Tuning an antibody against ATP synthase subunit delta

The target, ATP synthase subunit delta from Desulfofervidus auxilii (possibly a single domain): MIGIGIARRYATALFKVGLEDNKVEEYGKELKEITDFLEANKDLKSYLITPLFEKSLRKQVLETILEKANLSEIMKRFLTLLFDKKRLLYLKDIFNYYATLLDEYKGICRAELISAVSLTDDILEAIKARLKEVTGKKEVVLEIKEDPQLIGGVVTKIGDMVYDGSIRRQLNILKENLKRGEV

The starting antibody Fv: VH: EVQLVESGGDLVKPGGSLKLSCAASGFTFSDDLMSWVRQTPDKRLEWVATIWSAMSQTYYPDTVKGRFTISRDNAKNTLYLQMSSLKSEDTAMYYCTRESDDEEDDIDGFDYWGQGTSVTVSS VL: NIMMTQSPSSLAVSAGEKVTMNCKSSQSLFLSNFNANALAWYQQKPGQSPKLLIYWASTRASGVPDRFTGSGSGTDFTLTISSVQTEDLAVYYCHQNLQYFTWTFGGGTKLEIK

Structure prediction before any mutation:
């Protein structure tokens, strides 16, 4: 479980700063932008996190990126802290945990939907409406994956719960689990 | 070897003030999170304050917010808790704590504790 | 805030006996992103400060003997001592580490040796 404590600690601490500043969504957006940028530029990411090069030079490159990204002062200090503590390699995990905190704050149900075939927009909207009704959440975000090896039906993942079979049956099982407090 | 040594606990009257200290030795203070946790006479444990000095941020539960101030002096390797408007329910043993910063263990909990300093608020 | 309830409040056993104590949280401590439960156990011997015993519900801290076993998931957790020794006389606390900066502890279970 390498980096879990680091990701939770830093993401939660930053989220609390965002609550105090009334900027949890802004900081989340900034964190996503930097995370996505470094994931798209892996040679640059590797340069920043690898101690084979002078720290001062690597830090200057980081500072240039942060200025060009026009980030808030809080976010620049946070990312600089991660660099100085040699924890920038956990940035994606930090963002992922921050995003779960933000979803919870906003009342969002995030579900992964795995199907052997493409689902129509009408079916996707019906699934969203049923999940919203069953979970009581304000909004539902579906992350859709196609798996041609999946034999029949659809698999829906919400948190650690996995539902297989018909969509109607899956939602009934979810509803029963919520009534028992098991989700 | 990491050591945390609390001091400054005393008997004070309600409404009074007190400043606790926690001296660290065996390491240089991390720019990471440091906390105070208290143990009331009924042996219950309560989190009281956390400081994240690298980000100039402090965190408190509602029970002490506005009355307690956590701070640190990196040059002295010392953590402080300034307490004011003390109430009888603030009577406790006050512990300085830290979570492990060891990446390889990924510990999730308070694994460094001092011996505590006793605060009694009584008229 | 997440309420943590421990039971029993105290118990007394003879050396060599198996001991089980329980901790229940008012909501799930399961972190789905990490497939782990944010629950820690502490041991506090008489006159000493608390010592981290178990974290992530079942992982022993360094130097903790094998006779200490943490188990459970979700809202129900158990600390088991397979063969109690005299030095195990302590109060044992559970601690939810799910909500940073709203950490809460159970009321403790006092273990005495007859």
């Amino acid at each position: 479980m390498i980096g879990i404590g680091i990701a939770r600690r830093y993401a939660t601490a930053l989220f609390k700063v965002g609550l105090e500043d009334n900027k949890v969504e802004e900081y989340g957006k900034e964190l996503k932008e930097i995370t996505d940028f470094l994931e798209a530029n892996k040679d640059l990411k590797s340069y920043l996190i690898t101690p084979l090069f002078e720290k001062s030079l690597r830090k200057q490159v980081l500072e240039t990126i942060l200025e060009k990204a026009n980030l808030s002062e809080i976010m620049k200090r946070f990312l600089t802290l991660l660099f100085d503590k040699k924890r920038l390699l956990y940035l994606k995990d930090i963002f992922n945990y921050y995003a779960t905190l933000l979803d919870e704050y906003k009342g969002i149900c995030r579900a992964e939907l795995i199907s052997a075939v493409s689902l129509t927009d009408d079916i996707l909207e019906a699934i969203k409406a049923r999940l919203k009704e069953v979970t009581g959440k304000k909004e539902v975000v579906l992350e859709i994956k196609e798996d041609p090896q999946l034999i029949g039906g659809v698999v829906t993942k919400i948190g650690d719960m996995v539902y297989d079979g018909s969509i109607r049956r899956q939602l009934n099982i979810l509803k029963e689990n919520l009534k028992r407090g098991e989700v | 070897e990491v050591q945390l040594v609390e001091s400054g606990g005393d008997l004070v009257k309600p409404g009074g003030s007190l400043k606790l200290s926690c001296a660290a030795s065996g390491f240089t203070f991390s720019d990471d999170l440091m906390s105070w946790v208290r143990q009331t006479p009924d042996k219950r444990l309560e989190w009281v304050a956390t400081i994240w000095s690298a980000m100039s941020q402090t965190y408190y539960p509602d029970t002490v917010k506005g009355r307690f101030t956590i701070s640190r002096d990196n040059a002295k390797n010392t953590l402080y808790l300034q307490m004011s408007s003390l109430k009888s329910e603030d009577t406790a043993m006050y512990y300085c704590t830290r979570e492990s910063d060891d990446e390889e263990d990924d510990i999730d909990g308070f694994d460094y504790w001092g011996q505590g300093t006793s605060v009694t608020v009584s008229s | 805030n997440i309420m943590m309830t421990q039971s029993p409040s105290s118990l007394a056993v003879s050396a060599g006996e198996k001991v089980t104590m329980n901790c229940k949280s008012s909501q799930s401590l399961f972190l789905s992103n990490f497939n782990a439960n944010a629950l820690a156990w502490y041991q506090q011997k008489p006159g000493q400060s608390p010592k981290l015993l178990i974290y992530w519900a079942s992982t022993r801290a360094s130097g903790v003997p094998d006779r200490f076993t943490g188990s459970g998931s979700g809202t129900d957790f158990t600390l088991t001592i397979s063969s109690v020794q005299t030095e195990d006389l302590a109060v044992y606390y559970c601690h939810q580490n799910l909500q940073y900066f709203t950490w809460t502890f159970g009321g403790g279970t006092k273990l005495e040796i007859k």

The site is largely helical, with basic residues (R8, R9, K16, R87) alongside hydrophobic ones (A13, V17, F78, L81, Y97). Heavy- and light-chain residues are prefixed H: and L: and numbered sequentially along each chain; target residues have no prefix. Every structure here, and every gain, loss or tie, is computed rather than measured. Each mutant is built from and compared with the incumbent, the best design so far.

What does H:D32G + L:S32A do? Computed binding stays about level. H:32 has no lasting target contact as either residue, and alanine at L:32 rests against G159 just as serine does, so the hydroxyl appears dispensable.

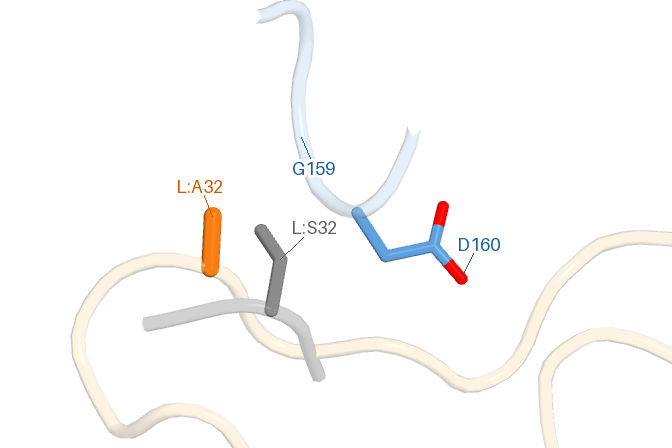
L:S32A beside G159 and D160, with the old side chain gray, the new one orange and target residues blue. Dashes in these pictures mark polar contacts in a single prediction; the text follows the consensus of the predictions, so the two can differ.

And H:D32G alone? Again, predicted binding is essentially unchanged. The position stays off the target, and although H:D106 loses its hydrogen bonds to the I4 and G5 backbone, no net cost shows.

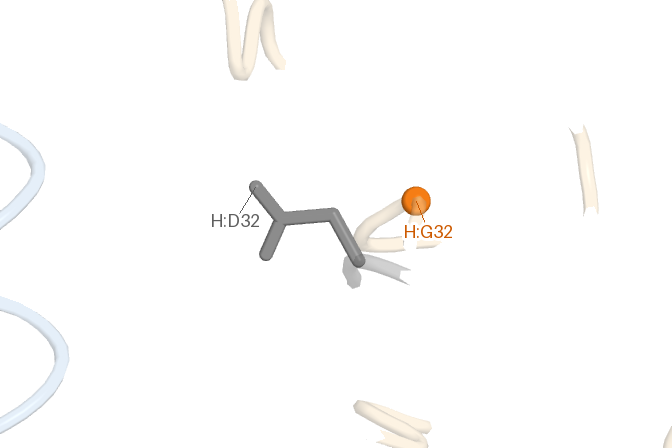
H:D32G, with the old binder overlaid on the new pose and no target residue near enough to draw.

How does H:D108E fare? It is expected to be neutral. Glutamate keeps the salt bridge to R8, suggesting that this flexible arginine accepts either length of acid. Elsewhere, H:D31 gains contact with K85.

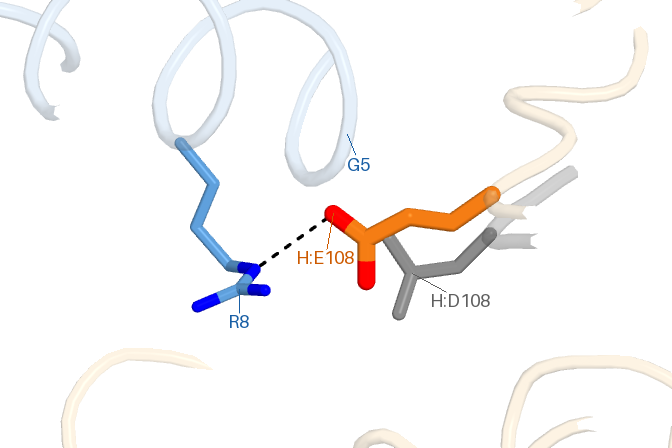
H:D108E with G5 and R8.

What about H:E99Q + L:F30Y? Computed binding holds steady. The neutral amide gives up the salt bridge to R9, and the tyrosine only grazes D160. R9 also starts with H:D101 as an acidic partner, which may make H:E99 less critical.

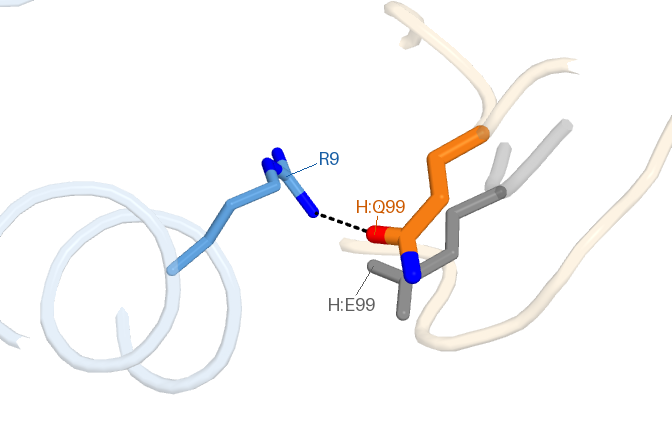
H:E99Q with R9.

What follows from L:A38K? It is predicted to impair binding severely. The alanine sits at the fringe of R8, and with lysine the complex cannot be modelled reliably. A long, positive side chain plausibly crowds and repels the arginine.

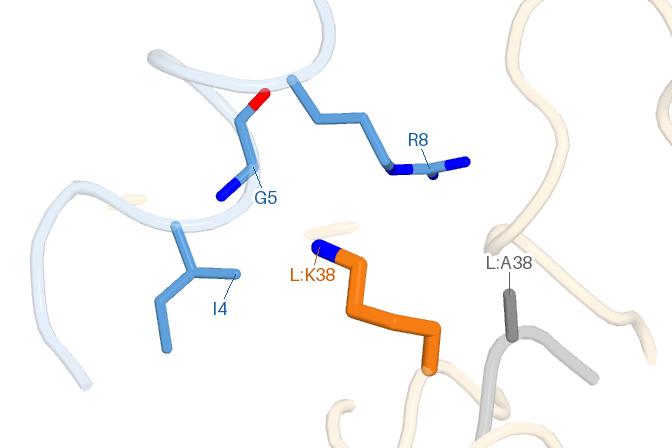
L:A38K with I4, G5 and R8.

How does H:L33K + H:I107L compare? This is a poorer predicted binder. H:L33 lies against R9, so lysine puts a like charge beside it, and the H:E99 salt bridge disappears. H:107 gains a backbone hydrogen bond to R9. Repulsion is the likely cause, though neither change is tested alone.

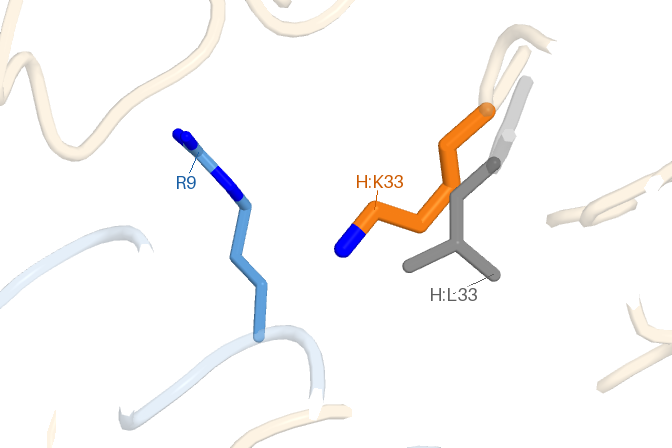
H:L33K with R9, the old binder overlaid on the new pose.

What is the effect of H:D32I + H:M55Q? Computed binding goes down sharply, and no trustworthy pose emerges. H:M55 nestles against F78 and L81, a greasy surface that probably suits a polar amide poorly. The branched isoleucine at H:32, a position that starts off the target, could also disturb its own loop.

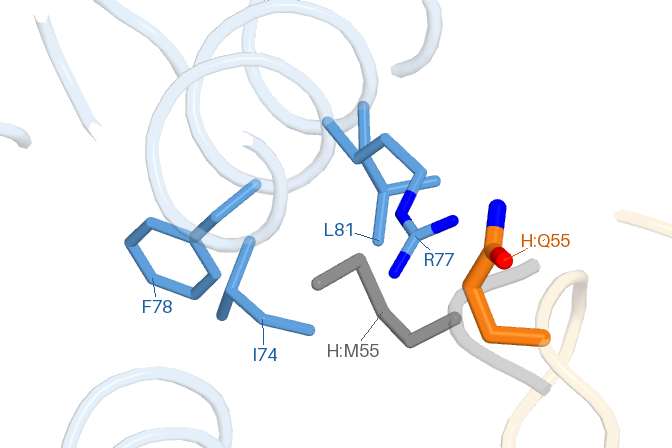
H:M55Q with I74, R77, F78 and L81.

What happens with H:W52F + H:S56A + H:E103L + L:Y100W? The set is expected to hurt greatly, and its placement on the target is uncertain. It alters the contacts of H:W52 with Y10 and A13, H:E103 with I6, and L:Y100 with R8, R9 and T12; only H:S56 is uninvolved. Blame cannot be assigned to any one change.

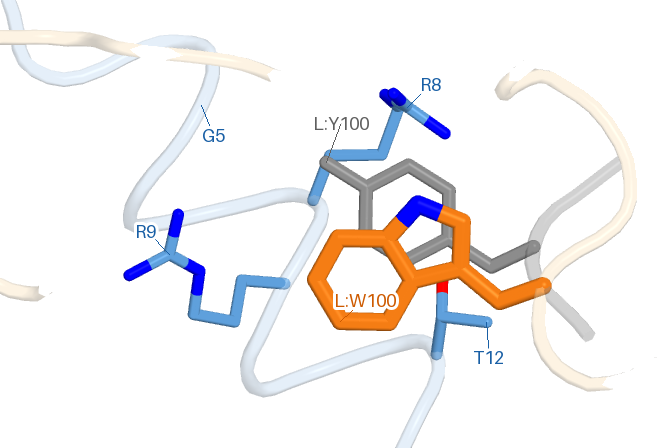
L:Y100W with G5, R8, R9 and T12.

Where does H:S56L + L:N33L + L:N97L + L:T102V land? It is predicted to impair binding. Leucine at H:56 reaches R77, leucine at L:33 settles against N96 and Y97, L:97 keeps its backbone bond to R8, and L:102 still only brushes K16. H:D32 gains a salt bridge to K85 while H:D106 leaves M1. These mostly added contacts do not explain the decline.

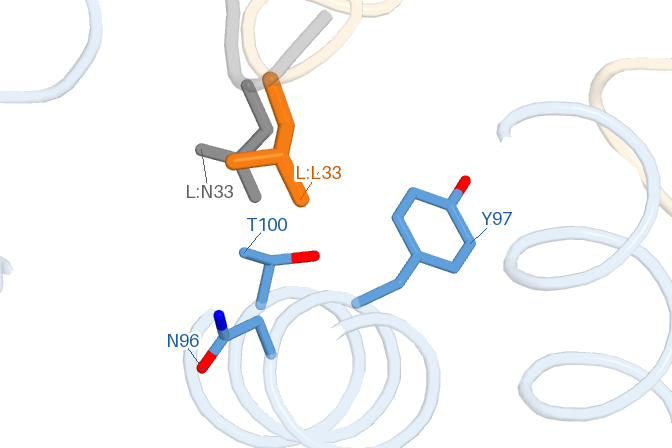
L:N33L with N96, Y97 and T100.

Does H:S30T + L:F30Y matter? Computed binding hardly moves. H:30 remains clear of the target, and tyrosine meets D160 as phenylalanine does, its hydroxyl bringing no evident benefit. H:D106 loses touch with M1. The starting design is still the incumbent.

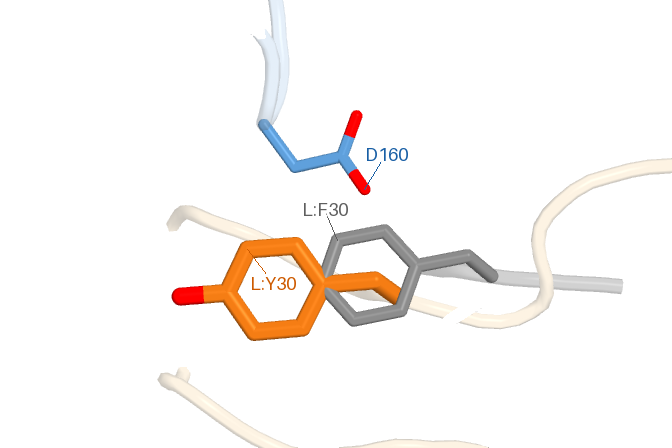
L:F30Y with D160.

What does H:Q57A do? It is predicted to improve binding and becomes the incumbent. Glutamine leans on V17, whereas alanine makes no steady contact, and H:D106 again leaves M1. Lost contacts do not explain a gain, but removing a long polar group from a hydrophobic spot may let the loop seat more comfortably.

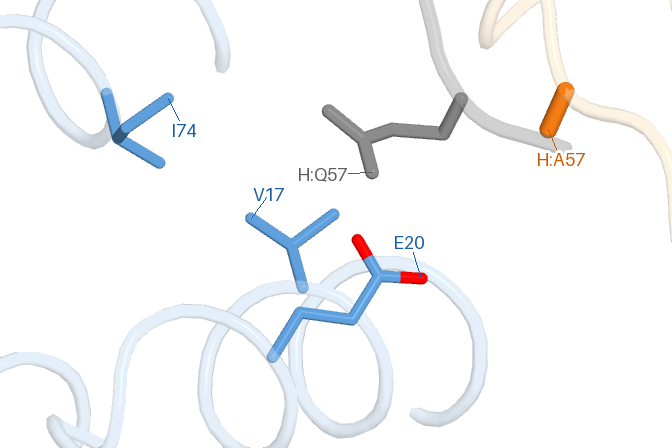
H:Q57A with V17, E20 and I74.

With H:A57 in place, how does H:M55F fare? It is a much poorer predicted binder. Methionine now touches Y10, A13, F78 and L81; phenylalanine keeps F78 but shifts toward L14, V17, I74 and R77. H:W52 leaves R9 and joins H:A54 against L81, while H:D31 meets K85. In this setting, the rigid ring may push the loop out of register.

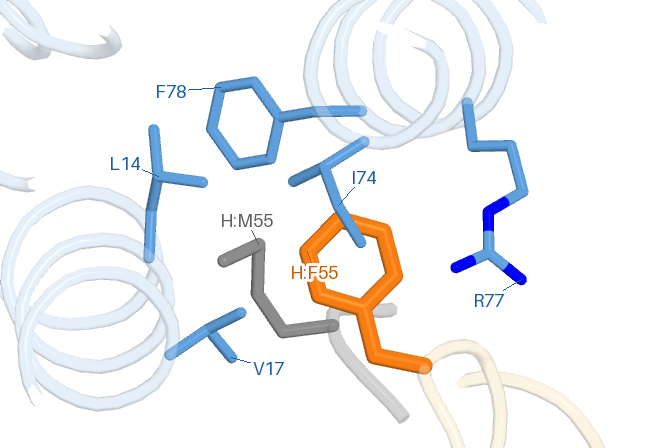
H:M55F with L14, V17, I74, R77 and F78, the old binder overlaid on the new pose.

What about L:Q99L? Computed binding goes down. Glutamine has no stable contact, and leucine merely skims R8. Meanwhile H:M55 loses L81, and H:E103 loses both I6 and a salt bridge to R87, though H:D106 regains M1. The cost seems indirect, with little gained locally to offset it.

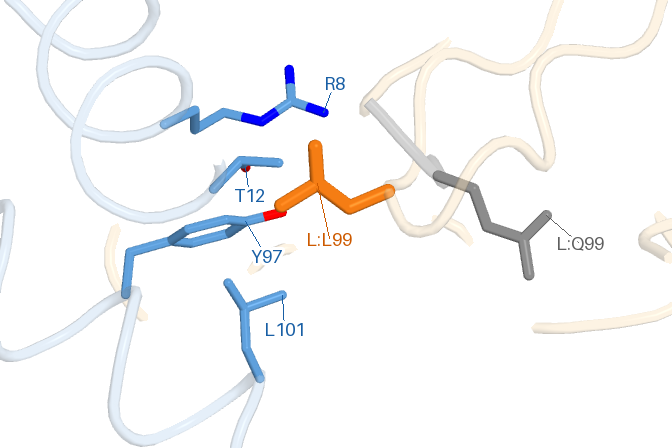
L:Q99L with R8, T12, Y97 and L101.

What comes of H:W52F + H:M55F + L:N33Q + L:F101T? This is a better predicted binder, and all four changes carry forward. H:F52 keeps R9 and A13 and trades Y10 for T12, while H:F55 lies against V17, R77 and F78. H:A57 now reaches A13 and K16, and H:T58 makes a backbone hydrogen bond to K16. Where asparagine makes only glancing contact, L:Q33 meets N96 and Y97 and hydrogen-bonds to the D93 and Y97 backbone. L:T101 largely gives up T12 and K16, and the contacts of H:E103 with I6 and L:L31 with Y97 lapse. Since H:M55F alone is predicted to hurt, the smaller ring at H:52 may make room for it, but no mutant isolates that pairing.

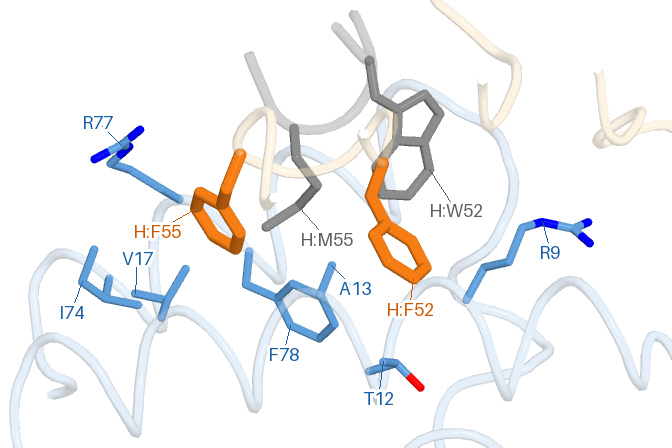
H:M55F and H:W52F with R9, T12, A13, V17, I74, R77 and F78.

On this background, what does H:S30E + L:Q99L do? The pair is expected to help and enters the incumbent. H:30 only skirts K85 before and after. L:99 goes from brushing R8 and Y97 to resting against L101 and E104, giving leucine a hydrophobic partner it lacks in the earlier mutant. H:E103 recovers I6, L:F30 reaches G159, and L:Q33 swaps its D93 bond for one to T100; H:F55 loses R77 and H:D106 its bond to I4. The leucine's new seat could explain the gain, although the glutamate may contribute.

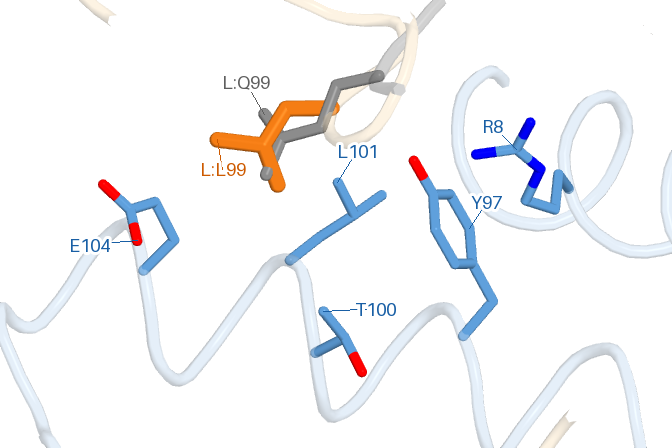
L:Q99L with R8, Y97, T100, L101 and E104.

How does L:Y100E fare? Computed binding goes down steeply. Tyrosine spans R8, R9 and T12 and forms a backbone hydrogen bond with Y97; glutamate forfeits these and touches only L101. H:F55 trades L14 for R77, and H:A57 and H:T58 lose K16, despite new H:D106 bonds to the G3 and I4 backbone. An acid might seem a match for the arginines, but this spot appears to need the ring's flat surface.

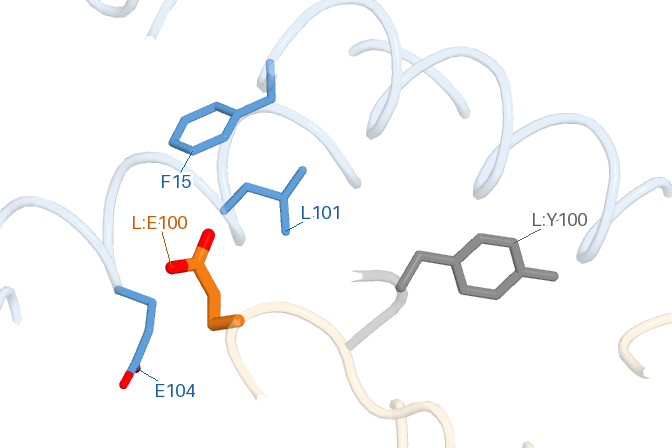
L:Y100E with F15, L101 and E104, the old binder overlaid on the new pose.

The best design overall carries H:S30E + H:W52F + H:M55F + H:Q57A + L:N33Q + L:Q99L + L:F101T. It is a far better predicted binder than the start, with a confidently modelled interface.

Its sequence: VH: EVQLVESGGDLVKPGGSLKLSCAASGFTFEDDLMSWVRQTPDKRLEWVATIFSAFSATYYPDTVKGRFTISRDNAKNTLYLQMSSLKSEDTAMYYCTRESDDEEDDIDGFDYWGQGTSVTVSS VL: NIMMTQSPSSLAVSAGEKVTMNCKSSQSLFLSQFNANALAWYQQKPGQSPKLLIYWASTRASGVPDRFTGSGSGTDFTLTISSVQTEDLAVYYCHQNLLYTTWTFGGGTKLEIK

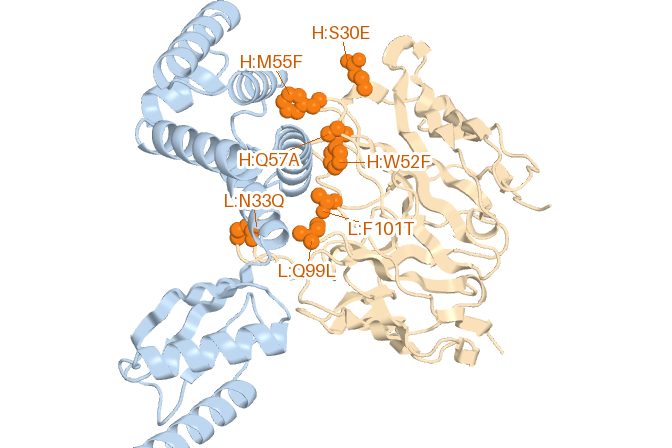
The whole final complex, with the target pale blue, the binder pale orange and side chains that differ from the start as orange spheres.

The predictions favor a binder that surrounds R8 and R9 with both acids and nonpolar surfaces. H:D108 pairs with R8, H:E99 and H:D101 with R9, and H:D101 and H:E103 with R87, though H:108 accepts glutamate and H:99 tolerates glutamine. H:L33, L:F34, L:W56 and L:Y100 lie against R8 or R9, while the backbone at L:97 and L:98 hydrogen-bonds to R8.

Along A13, L14, V17 and F78, they favor hydrophobic side chains that fit together: a small alanine at H:57, and phenylalanine at H:55 in the company of phenylalanine at H:52. On the light chain, the best design offers glutamine at L:33 to N96 and T100, and leucine at L:99 to L101, both gained in combination with other changes.

They disfavor lysine beside the arginines, an acid in place of L:Y100, and probably a polar residue at H:55. They also caution against adding H:F55 or L:L99 without regard to context, since each lowers computed binding when introduced alone.